A lysine near the end of a helix marked this site on a TfoX/Sxy family protein from Avibacterium paragallinarum. The binder was an antibody Fv, and a script chose its mutations. All structures and changes in binding described here were computed, and none was measured.

Target sequence: MEQVESEQKKKALSKEGSIKNLINLSIKHERLLHKIDVDSVETFFEVGPAHCYIELRKRGFSVNLAFFWSLTAAYLNKHFTLLTQEEKDNALELLNDLLANEGMRQINLIKD

Starting Fv: VH: EVQLVQSGAEVKKPGESLKISCRGSGYDFTKYWTGWVRQMPGKGLEWMGIIYPGDSDARYSPSFQGQVTISADKSINTAYLQWSSLKASDTAMYYCARFSLPTSRRLKPKEYWGQGTLVTVSS VL: DIQMTQSPSSLSASVGDRVTITCRASQSIKKDLNWYQQKPGKTPKLLIYAARRLQSGVPSRFSGSGSGTDFTLTISSLQPEDFATYYCQQFVYLSSASFGQGTKVEIK

Folding the sequences together gives this model.
């Protein structure tokens, strides 16, 4: 049920919105995503935060981990302060898998 | 319809300056990269550089860094390639194109080319 | 700087032949390789992106393979309209998207 509602909400957001209007995101996020051909809300949800972050880093754009969390929270349609530890761990695990596949340095965070 | 229309052919002498143009239409010019490619007569393609008109972020091939200026005027949806002092070796066809930088290898690139501008530099 | 070396520089083949063109990068570019076709008097046309992926509207007789430093463009059954020059291009970084020297394919 929560998964169905989330997919319906993402579909509605993709039809009506600009990336800069997604929760946690701004014109700065939108401009960076446009530079890597993520030019719509629909494409953002299709590609996902980890692939967007890696492509920006790979192409030489300066983005930090806070940027990744903003994308992750926007993807989950919640304020970034409401990301649970499980959500952060899952997102980081995927990101690290993709970084390893690209031969890039993985992100190792020490848990509290 | 996406189109890139380049300025007309140029015949110049060595030492003269030149600015050729590439006008994009049918899309938001400020949201896509526009690049320049040189092709000397009978030769292959050469990457010159690229610009993001939305913030004028320009990147040059090492072979062309300091040799040309790539710029854009987003108010008229136009990118430019400019020389301060032409050489005979600048004789070539110059293409502009809207290039795609796909975020993953699953996205198909959307690439559109201008018709080319022939520049002839001779005494 | 990443140098791209194509071979052969030219070839002649008959309609129906299998044609293979190779491209070698001076360092690993993983799968960040494009193939272009250019016919005389025309603008370049993107055929293959990401080493293996076929662009929309490109016939299935074209295929790409390779990863790292060694890449191949194959035309499984050469057609008269395939008479052109073919270029590989690495597109790893915005400033260094270099092309190979080209391979001219001539029909016997």
């Amino acid at each position: 049920m929560e998964q169905v509602e989330s997919e319906q909400k993402k579909k509605a957001l993709s039809k009506e919105g600009s990336i800069k209007n997604l929760i946690n995101l701004s014109i700065k996020h939108e401009r960076l995503l446009h530079k890597i051909d993520v030019d719509s809300v629909e494409t953002f949800f299709e590609v996902g935060p980890a692939h967007c972050y890696i492509e920006l880093r790979k192409r030489g754009f300066s983005v930090n981990l806070a940027f990744f969390w903003s994308l992750t929270a926007a993807y989950l349609n919640k304020h970034f302060t409401l990301l649970t530890q499980e959500e952060k761990d899952n997102a980081l695990e995927l990101l690290n898998d993709l970084l390893a596949n690209e031969g890039m340095r993985q992100i190792n965070l020490i848990k509290d | 319809e996406v189109q890139l229309v380049q300025s007309g052919a140029e015949v110049k002498k060595p030492g003269e300056s030149l600015k050729i143009s590439c006008r994009g239409s049918g899309y938001d010019f400020t949201k896509y990269w526009t690049g320049w490619v040189r092709q000397m007569p009978g030769k292959g393609l050469e990457w010159m550089g690229i610009i993001y008109p939305g913030d004028s972020d320009a990147r040059y091939s090492p072979s062309f860094q300091g040799q040309v200026t790539i710029s854009a005027d987003k108010s008229i949806n136009t990118a430019y390639l400019q020389w301060s002092s032409l050489k005979a070796s600048d004789t070539a066809m110059y293409y502009c194109a809207r290039f795609s930088l796909p975020t993953s290898r699953r996205l198909k690139p959307k690439e559109y080319w201008g018709q080319g501008t022939l520049v002839t530099v001779s005494s | 700087d990443i140098q791209m070396t194509q071979s052969p520089s030219s070839l002649s083949a008959s309609v129906g032949d299998r044609v293979t063109i190779t491209c070698r990068a001076s360092q690993s570019i993983k799968k960040d390789l494009n193939w272009y076709q250019q016919k005389p008097g025309k603008t370049p046309k993107l055929l293959i992106y990401a080493a293996r992926r076929l662009q929309s509207g490109v016939p299935s007789r074209f295929s790409g393979s390779g990863s790292g430093t060694d890449f191949t463009l194959t035309i499984s059954s050469l057609q008269p309209e395939d008479f052109a020059t073919y270029y590989c291009q690495q597109f790893v970084y915005l400033s260094s998207a270099s092309f190979g020297q080209g391979t001219k394919v001539e029909i016997k």

Numbering runs sequentially along each chain. Binder residues are labelled HC (heavy chain) or LC (light chain), and unlabelled residues belong to the target. The lysine, Lys35, preceded an acidic loop carrying Asp37 and Asp39, while Val47, His51, Glu55, Lys58 and Arg59 formed another helical part of the site. Each design was built on and compared with the reference, the best design up to that point.

## Design 1: HC D57N

HC Asp57, in CDR-H2, formed a salt bridge with Lys35. In the prediction, the D57N mutant looked like a large step backward, and no reliable binding arrangement emerged. Asparagine keeps the shape of aspartate without its charge, suggesting that the charge mattered.

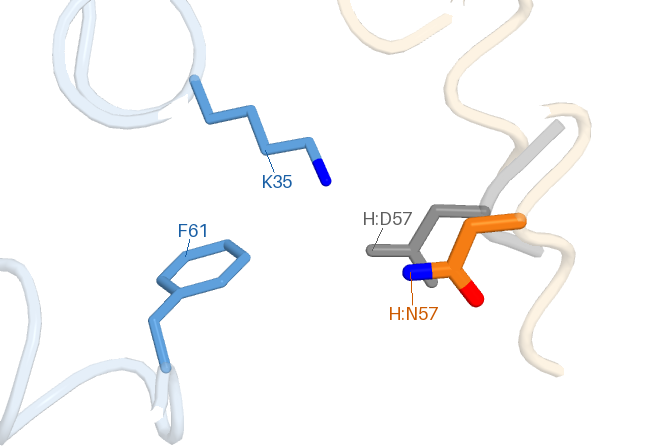
HC D57N near Lys35 and Phe61, with the old side chain gray, the new one orange and target residues blue. Dashes in these pictures mark polar contacts in a single prediction; the text counts only contacts that most of the models share.

## Design 2: HC L101F

HC Leu101, in CDR-H3, only brushed Lys35, Ile36, Asp37 and Arg59. With L101F, the modelled complex stayed about as stable as before. The phenylalanine lay against Arg59 and its backbone hydrogen-bonded to Asp37 and Arg59, but LC Phe91 lost its own bond to Arg59. Gain and loss may have cancelled, and the mutation was not kept.

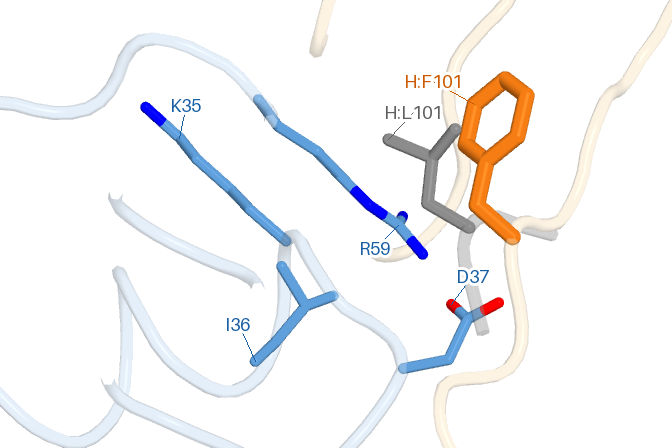
HC L101F with Lys35, Ile36, Asp37 and Arg59.

## Design 3: HC P102H, HC T103L, LC D32Y

In CDR-H3, HC Pro102 grazed Ile36, Asp37, Glu55 and Arg59, and HC Thr103 rested on Ile36, Val38 and Glu55. LC Asp32, in CDR-L1, paired with Lys58. According to the model, replacing all three likely diminished binding severely. The complex could not be placed with confidence. Losing the salt bridge or crowding the loop could have been responsible.

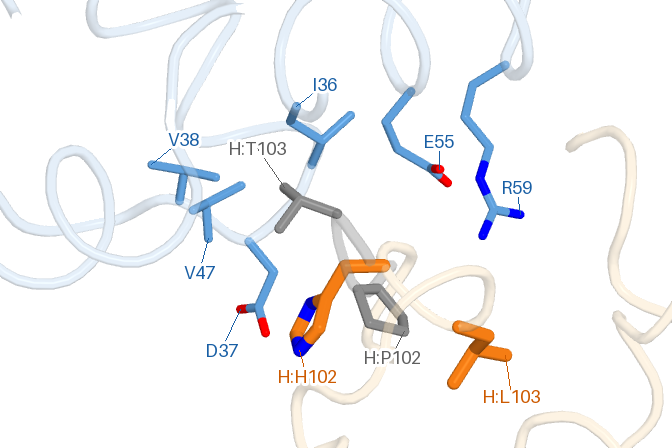
HC T103L and P102H among Ile36, Asp37, Val38, Glu55 and Arg59.

## Design 4: HC Y32D

HC Tyr32, in CDR-H1, hydrogen-bonded to Asp39. The Y32D variant's predicted affinity stayed roughly level with the reference. The aspartate lost that bond and sat near the like-charged Asp37, while HC Asp55 left Arg31. Compensation perhaps came from new links between HC Lys110 and Asp37, HC Pro102 and Arg59, and HC Thr103 and Ile36. Tyrosine was retained.

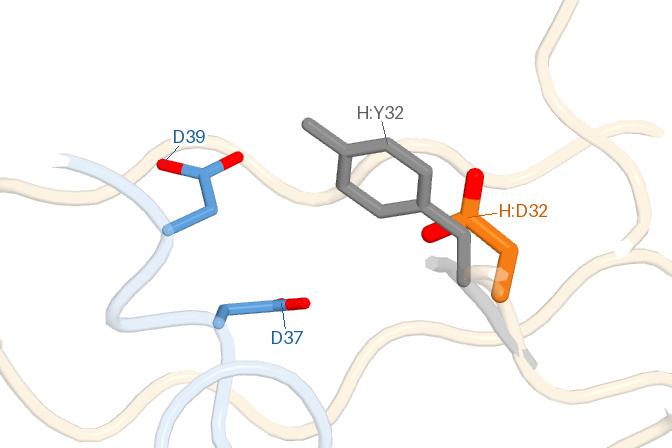
HC Y32D beside Asp37 and Asp39.

## Design 5: HC Y52F, HC S100D, LC Y93W

HC Tyr52, in CDR-H2, lay against Lys35, HC Ser100 hydrogen-bonded to Asp37, and LC Tyr93, in CDR-L3, skimmed Lys58. The prediction for the three mutations together was sharply reduced binding, with no dependable structure. A carboxylate at HC 100 could have repelled Asp37, although this design did not separate the causes.

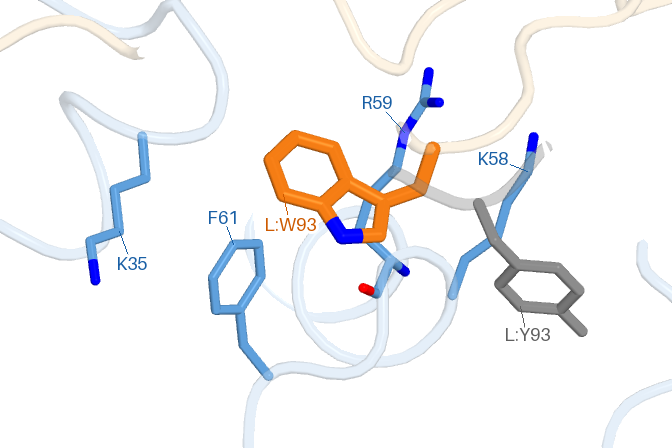
LC Y93W with Lys35, Lys58, Arg59 and Phe61.

## Design 6: HC S104G, LC D32E, LC L94G

HC Ser104 had no lasting target contact, LC Asp32 paired with Lys58, and LC Leu94 lightly met Phe61. With these mutations, the modelled association seemed to hold at about its previous level. The glycine backbones bonded to Glu55 and Lys58, respectively. The longer LC Glu32 kept the salt bridge but approached the like-charged Glu102. Other contacts shifted, mainly around Arg59, with no evident net benefit, and the reference stood.

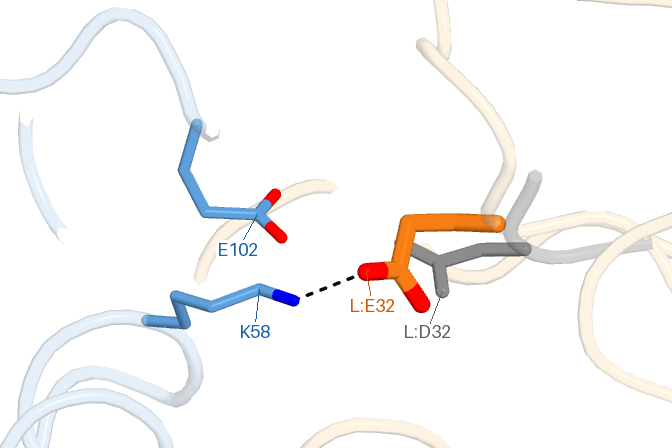
LC D32E with Lys58 and Glu102.

## Design 7: HC Y32H

Histidine replaced HC Tyr32, the hydrogen-bond partner of Asp39. The Y32H mutant looked essentially neutral in the prediction and was not adopted. The smaller ring made no persistent contact, and HC Asp55 again left Arg31. Together with Y32D, this suggested that the bond to Asp39 was dispensable.

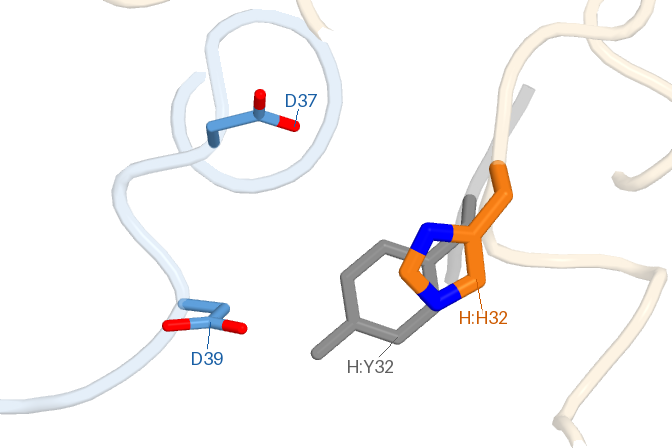
HC Y32H near Asp37 and Asp39.

## Design 8: HC Y52F

This mutation alone removed the hydroxyl from HC Tyr52, whose ring lay against Lys35. Owing to Y52F, the predicted complex strengthened greatly, and this design became the reference. The phenylalanine covered His34 as well as Lys35, and HC Lys31 gained a hydrogen bond to the Asp39 backbone. Burying a hydroxyl without a partner is costly, so the plain ring may have settled more easily. Design 5 had therefore probably suffered from its other mutations or their combination.

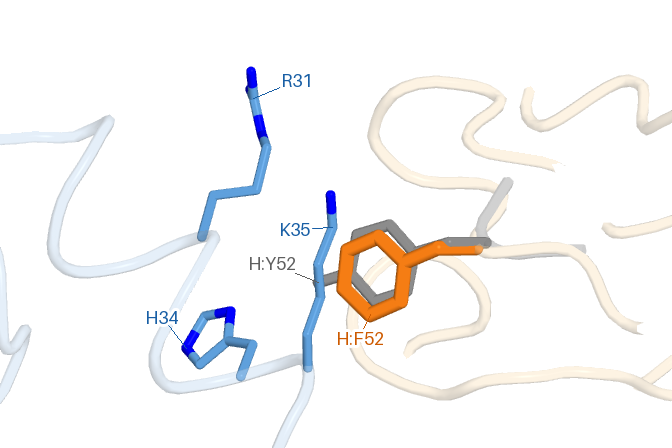
HC Y52F with Arg31, His34 and Lys35.

## Design 9: HC D57S, HC P102R, LC F91L

HC Asp57 paired with Lys35, HC Pro102 grazed Glu55 and Arg59, and the backbone of LC Phe91, in CDR-L3, bonded to Arg59. The model indicated that these mutations likely diminished binding drastically, and it found no convincing complex. Removing the HC 57 charge echoed design 1, though an arginine introduced near Arg59 could also have contributed.

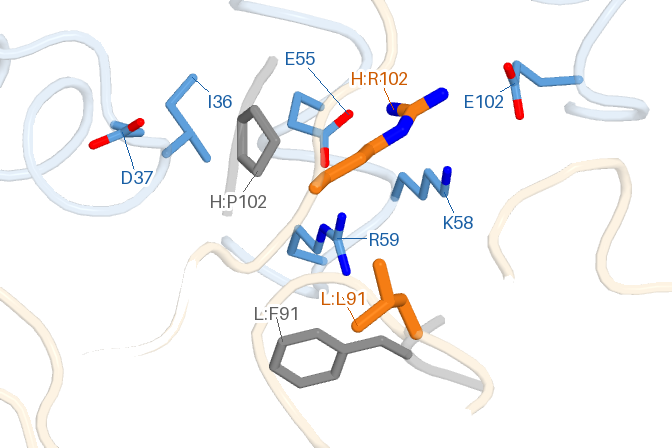
HC P102R and LC F91L with Asp37, Glu55, Lys58 and Arg59.

## Design 10: HC P102F, HC T103N, LC F91Y

HC Pro102 made only glancing contact with Glu55 and Arg59, HC Thr103 rested on Ile36 and Glu55, and LC Phe91 held Arg59 through its backbone. This variant's predicted affinity rose above the reference, and all three mutations were carried forward. HC Phe102 lay against Arg59, HC Asn103 touched the target only lightly, and LC Tyr91 preserved the backbone bond. Aromatic rings pair well with arginine, making the phenylalanine a plausible but unproven contributor.

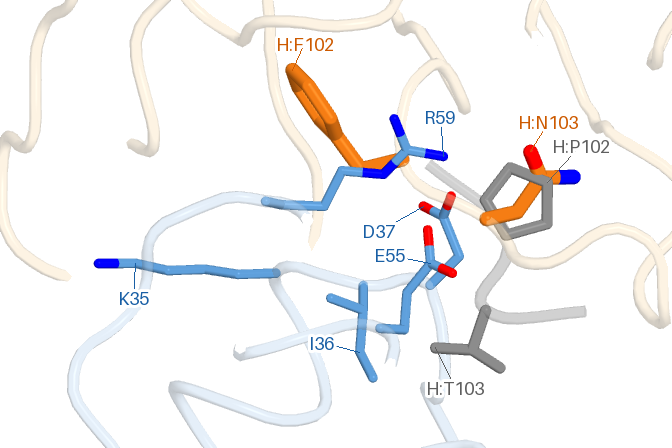
HC P102F and T103N with Ile36, Asp37, Glu55 and Arg59.

## Design 11: HC A58T

HC Ala58, in CDR-H2, made no regular contact with the target. The prediction for A58T was little or no change in binding. Threonine likewise stayed clear of the target, which probably explained the result, and the reference was unchanged.

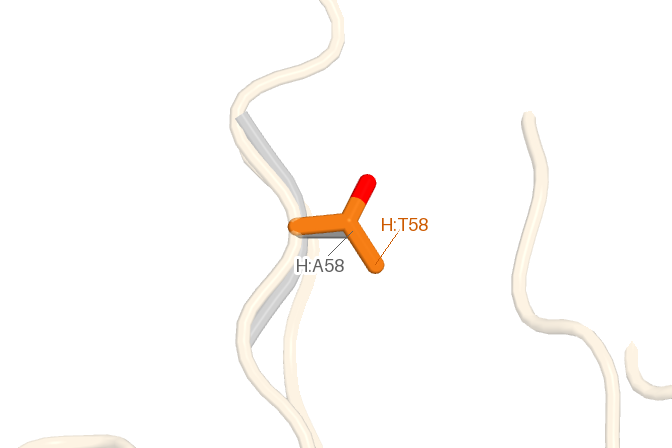
HC A58T, with no target residue close enough to be drawn.

## Design 12: HC D55S

HC Asp55, in CDR-H2, leaned on Arg31 and formed a salt bridge with Lys35. With D55S, the modelled association seemed to deteriorate badly, leaving no trustworthy arrangement. Serine is shorter and neutral, and Lys35 apparently needed this carboxylate as well as that of HC Asp57.

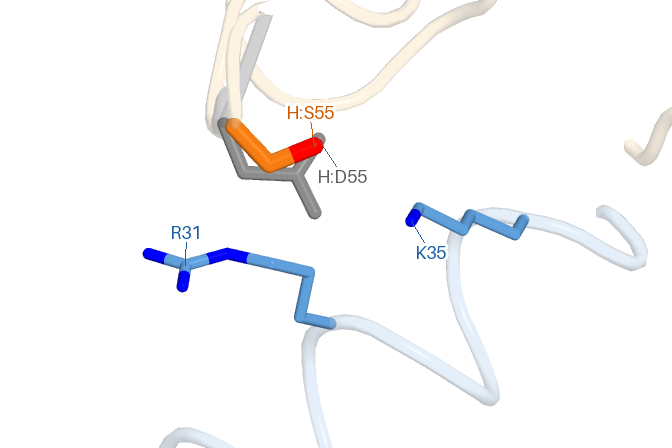
HC D55S with Arg31 and Lys35.

## Design 13: HC A58T, HC R106I, LC Y93W

HC Arg106, in CDR-H3, lay against His51, whereas HC Ala58 and LC Tyr93 had no stable contacts. In the prediction, this mutant looked like an improvement, and it became the reference. HC Ile106 covered Val47 and His51, and LC Trp93 lay against Arg59. HC Phe102 also reached Asp37 and LC Lys30 met Glu102, while HC Trp33 left Phe61.

HC Thr58 remained out of contact and had been neutral alone. The gain thus probably came from the nonpolar isoleucine, the broad tryptophan ring or both. The tolerance of tryptophan also pointed toward S100D as the liability in design 5.

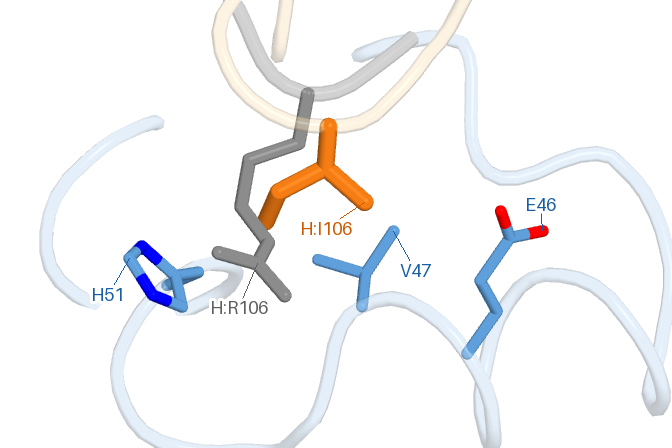
HC R106I with Glu46, Val47 and His51.

## Design 14: HC F102P, HC N103S, HC I106R

By now HC Phe102 lay among Ile36, Asp37, Glu55 and Arg59, HC Asn103 hydrogen-bonded to the Ile36 backbone and to Glu55, and HC Ile106 covered Val47 and His51. Owing to these three mutations, the predicted complex weakened, and they were discarded. Proline and serine made only faint contact, and arginine made none consistently. Proline also lacks the backbone NH with which phenylalanine could bond to Asp37. New contacts from HC Ser100 to Asp37 and LC Tyr91 to Arg59 apparently fell short of compensating.

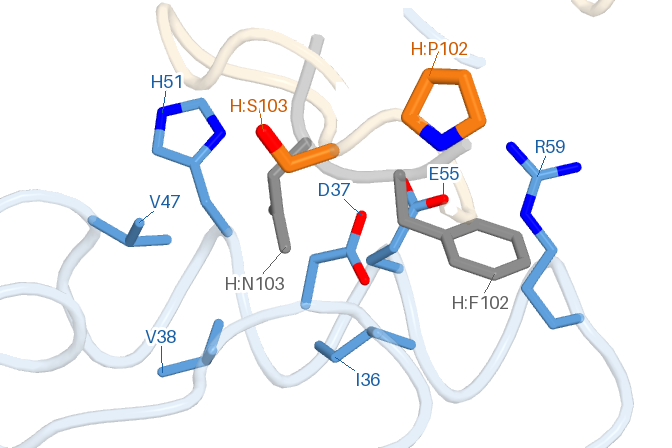
HC N103S and F102P with Ile36, Asp37, Glu55 and Arg59.

## Design 15: HC F52L, HC D55E, HC L101K

HC Phe52 covered His34 and Lys35, HC Asp55 engaged Arg31 and Lys35, and the HC Leu101 backbone bonded to Asp37. By the model's account, these mutations likely diminished binding heavily, and no credible complex was obtained. Losing the ring, lengthening the acid or adding a positive charge near Lys35 and Arg59 could each have been responsible.

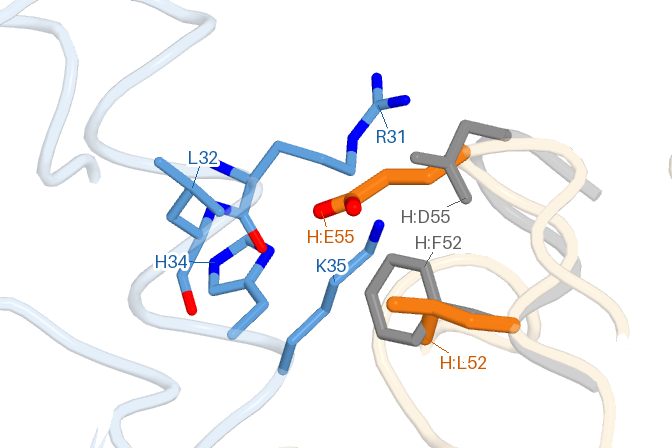
HC D55E and F52L with Arg31, Leu32, His34 and Lys35.

## Design 16: HC G54R, HC D55E, HC F102Y

HC Gly54, in CDR-H2, brushed Arg31, HC Asp55 paired with Lys35, and HC Phe102 lay among Ile36, Asp37, Glu55 and Arg59. This variant's predicted affinity sank far below the reference. HC Arg54 hydrogen-bonded to His34 and the Arg31 backbone but brought like charges together. HC Glu55 lost the salt bridge, and HC Tyr102 exchanged Arg59 for Val47. The lost bridge recalled D55S and suggested that side-chain length mattered too, although D55E was never tested alone.

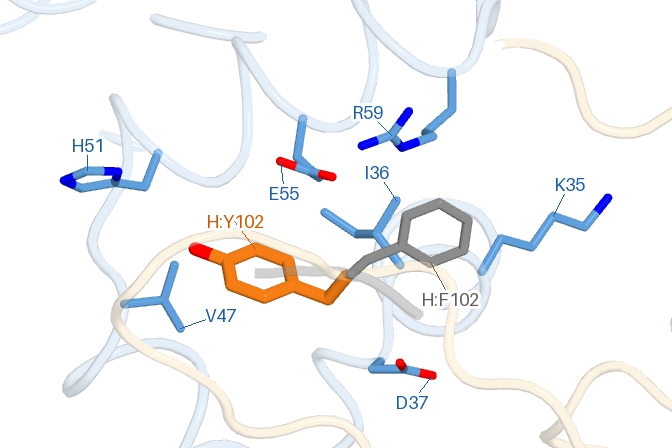
HC F102Y with Ile36, Asp37, Val47, Glu55 and Arg59.

## The final design and the preferences of the site

Design 13 was the best overall, with a confidently modelled interface and predicted binding far better than the start. It carried HC Y52F, A58T, P102F, T103N and R106I, together with LC F91Y and Y93W.

Final Fv: VH: EVQLVQSGAEVKKPGESLKISCRGSGYDFTKYWTGWVRQMPGKGLEWMGIIFPGDSDTRYSPSFQGQVTISADKSINTAYLQWSSLKASDTAMYYCARFSLFNSRILKPKEYWGQGTLVTVSS VL: DIQMTQSPSSLSASVGDRVTITCRASQSIKKDLNWYQQKPGKTPKLLIYAARRLQSGVPSRFSGSGSGTDFTLTISSLQPEDFATYYCQQYVWLSSASFGQGTKVEIK

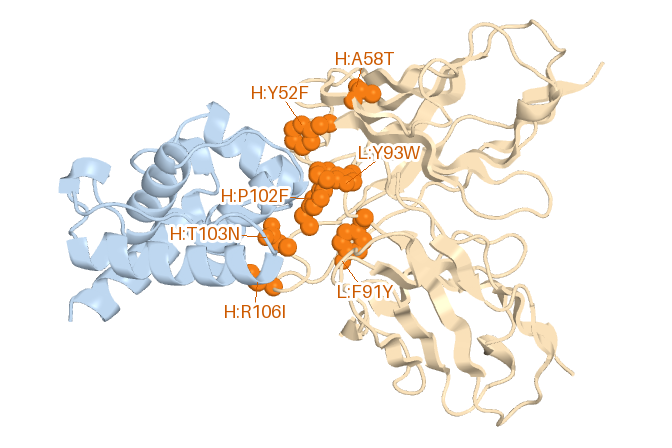
The final complex, with the target pale blue, the binder pale orange and side chains that differ from the start as orange spheres.

The predictions most clearly favored enclosing Lys35 with aspartates at HC 55 and HC 57 and phenylalanine at HC 52, alongside the untested HC Trp33. With less certainty, because the mutations came in groups, they favored aromatic rings against Arg59 at HC 102 and LC 93, a nonpolar side chain over Val47 and His51 at HC 106, and asparagine at HC 103. An acid at LC 32 suited Lys58, while HC 32 and HC 58 tolerated the substitutions tried.

Above all, the predictions argued against removing either negative charge beside Lys35 or restoring the hydroxyl at HC 52. More tentatively, they disfavored lengthening HC Asp55, placing an acid at HC 100 beside Asp37, and adding positive charge near Arg31 or Arg59.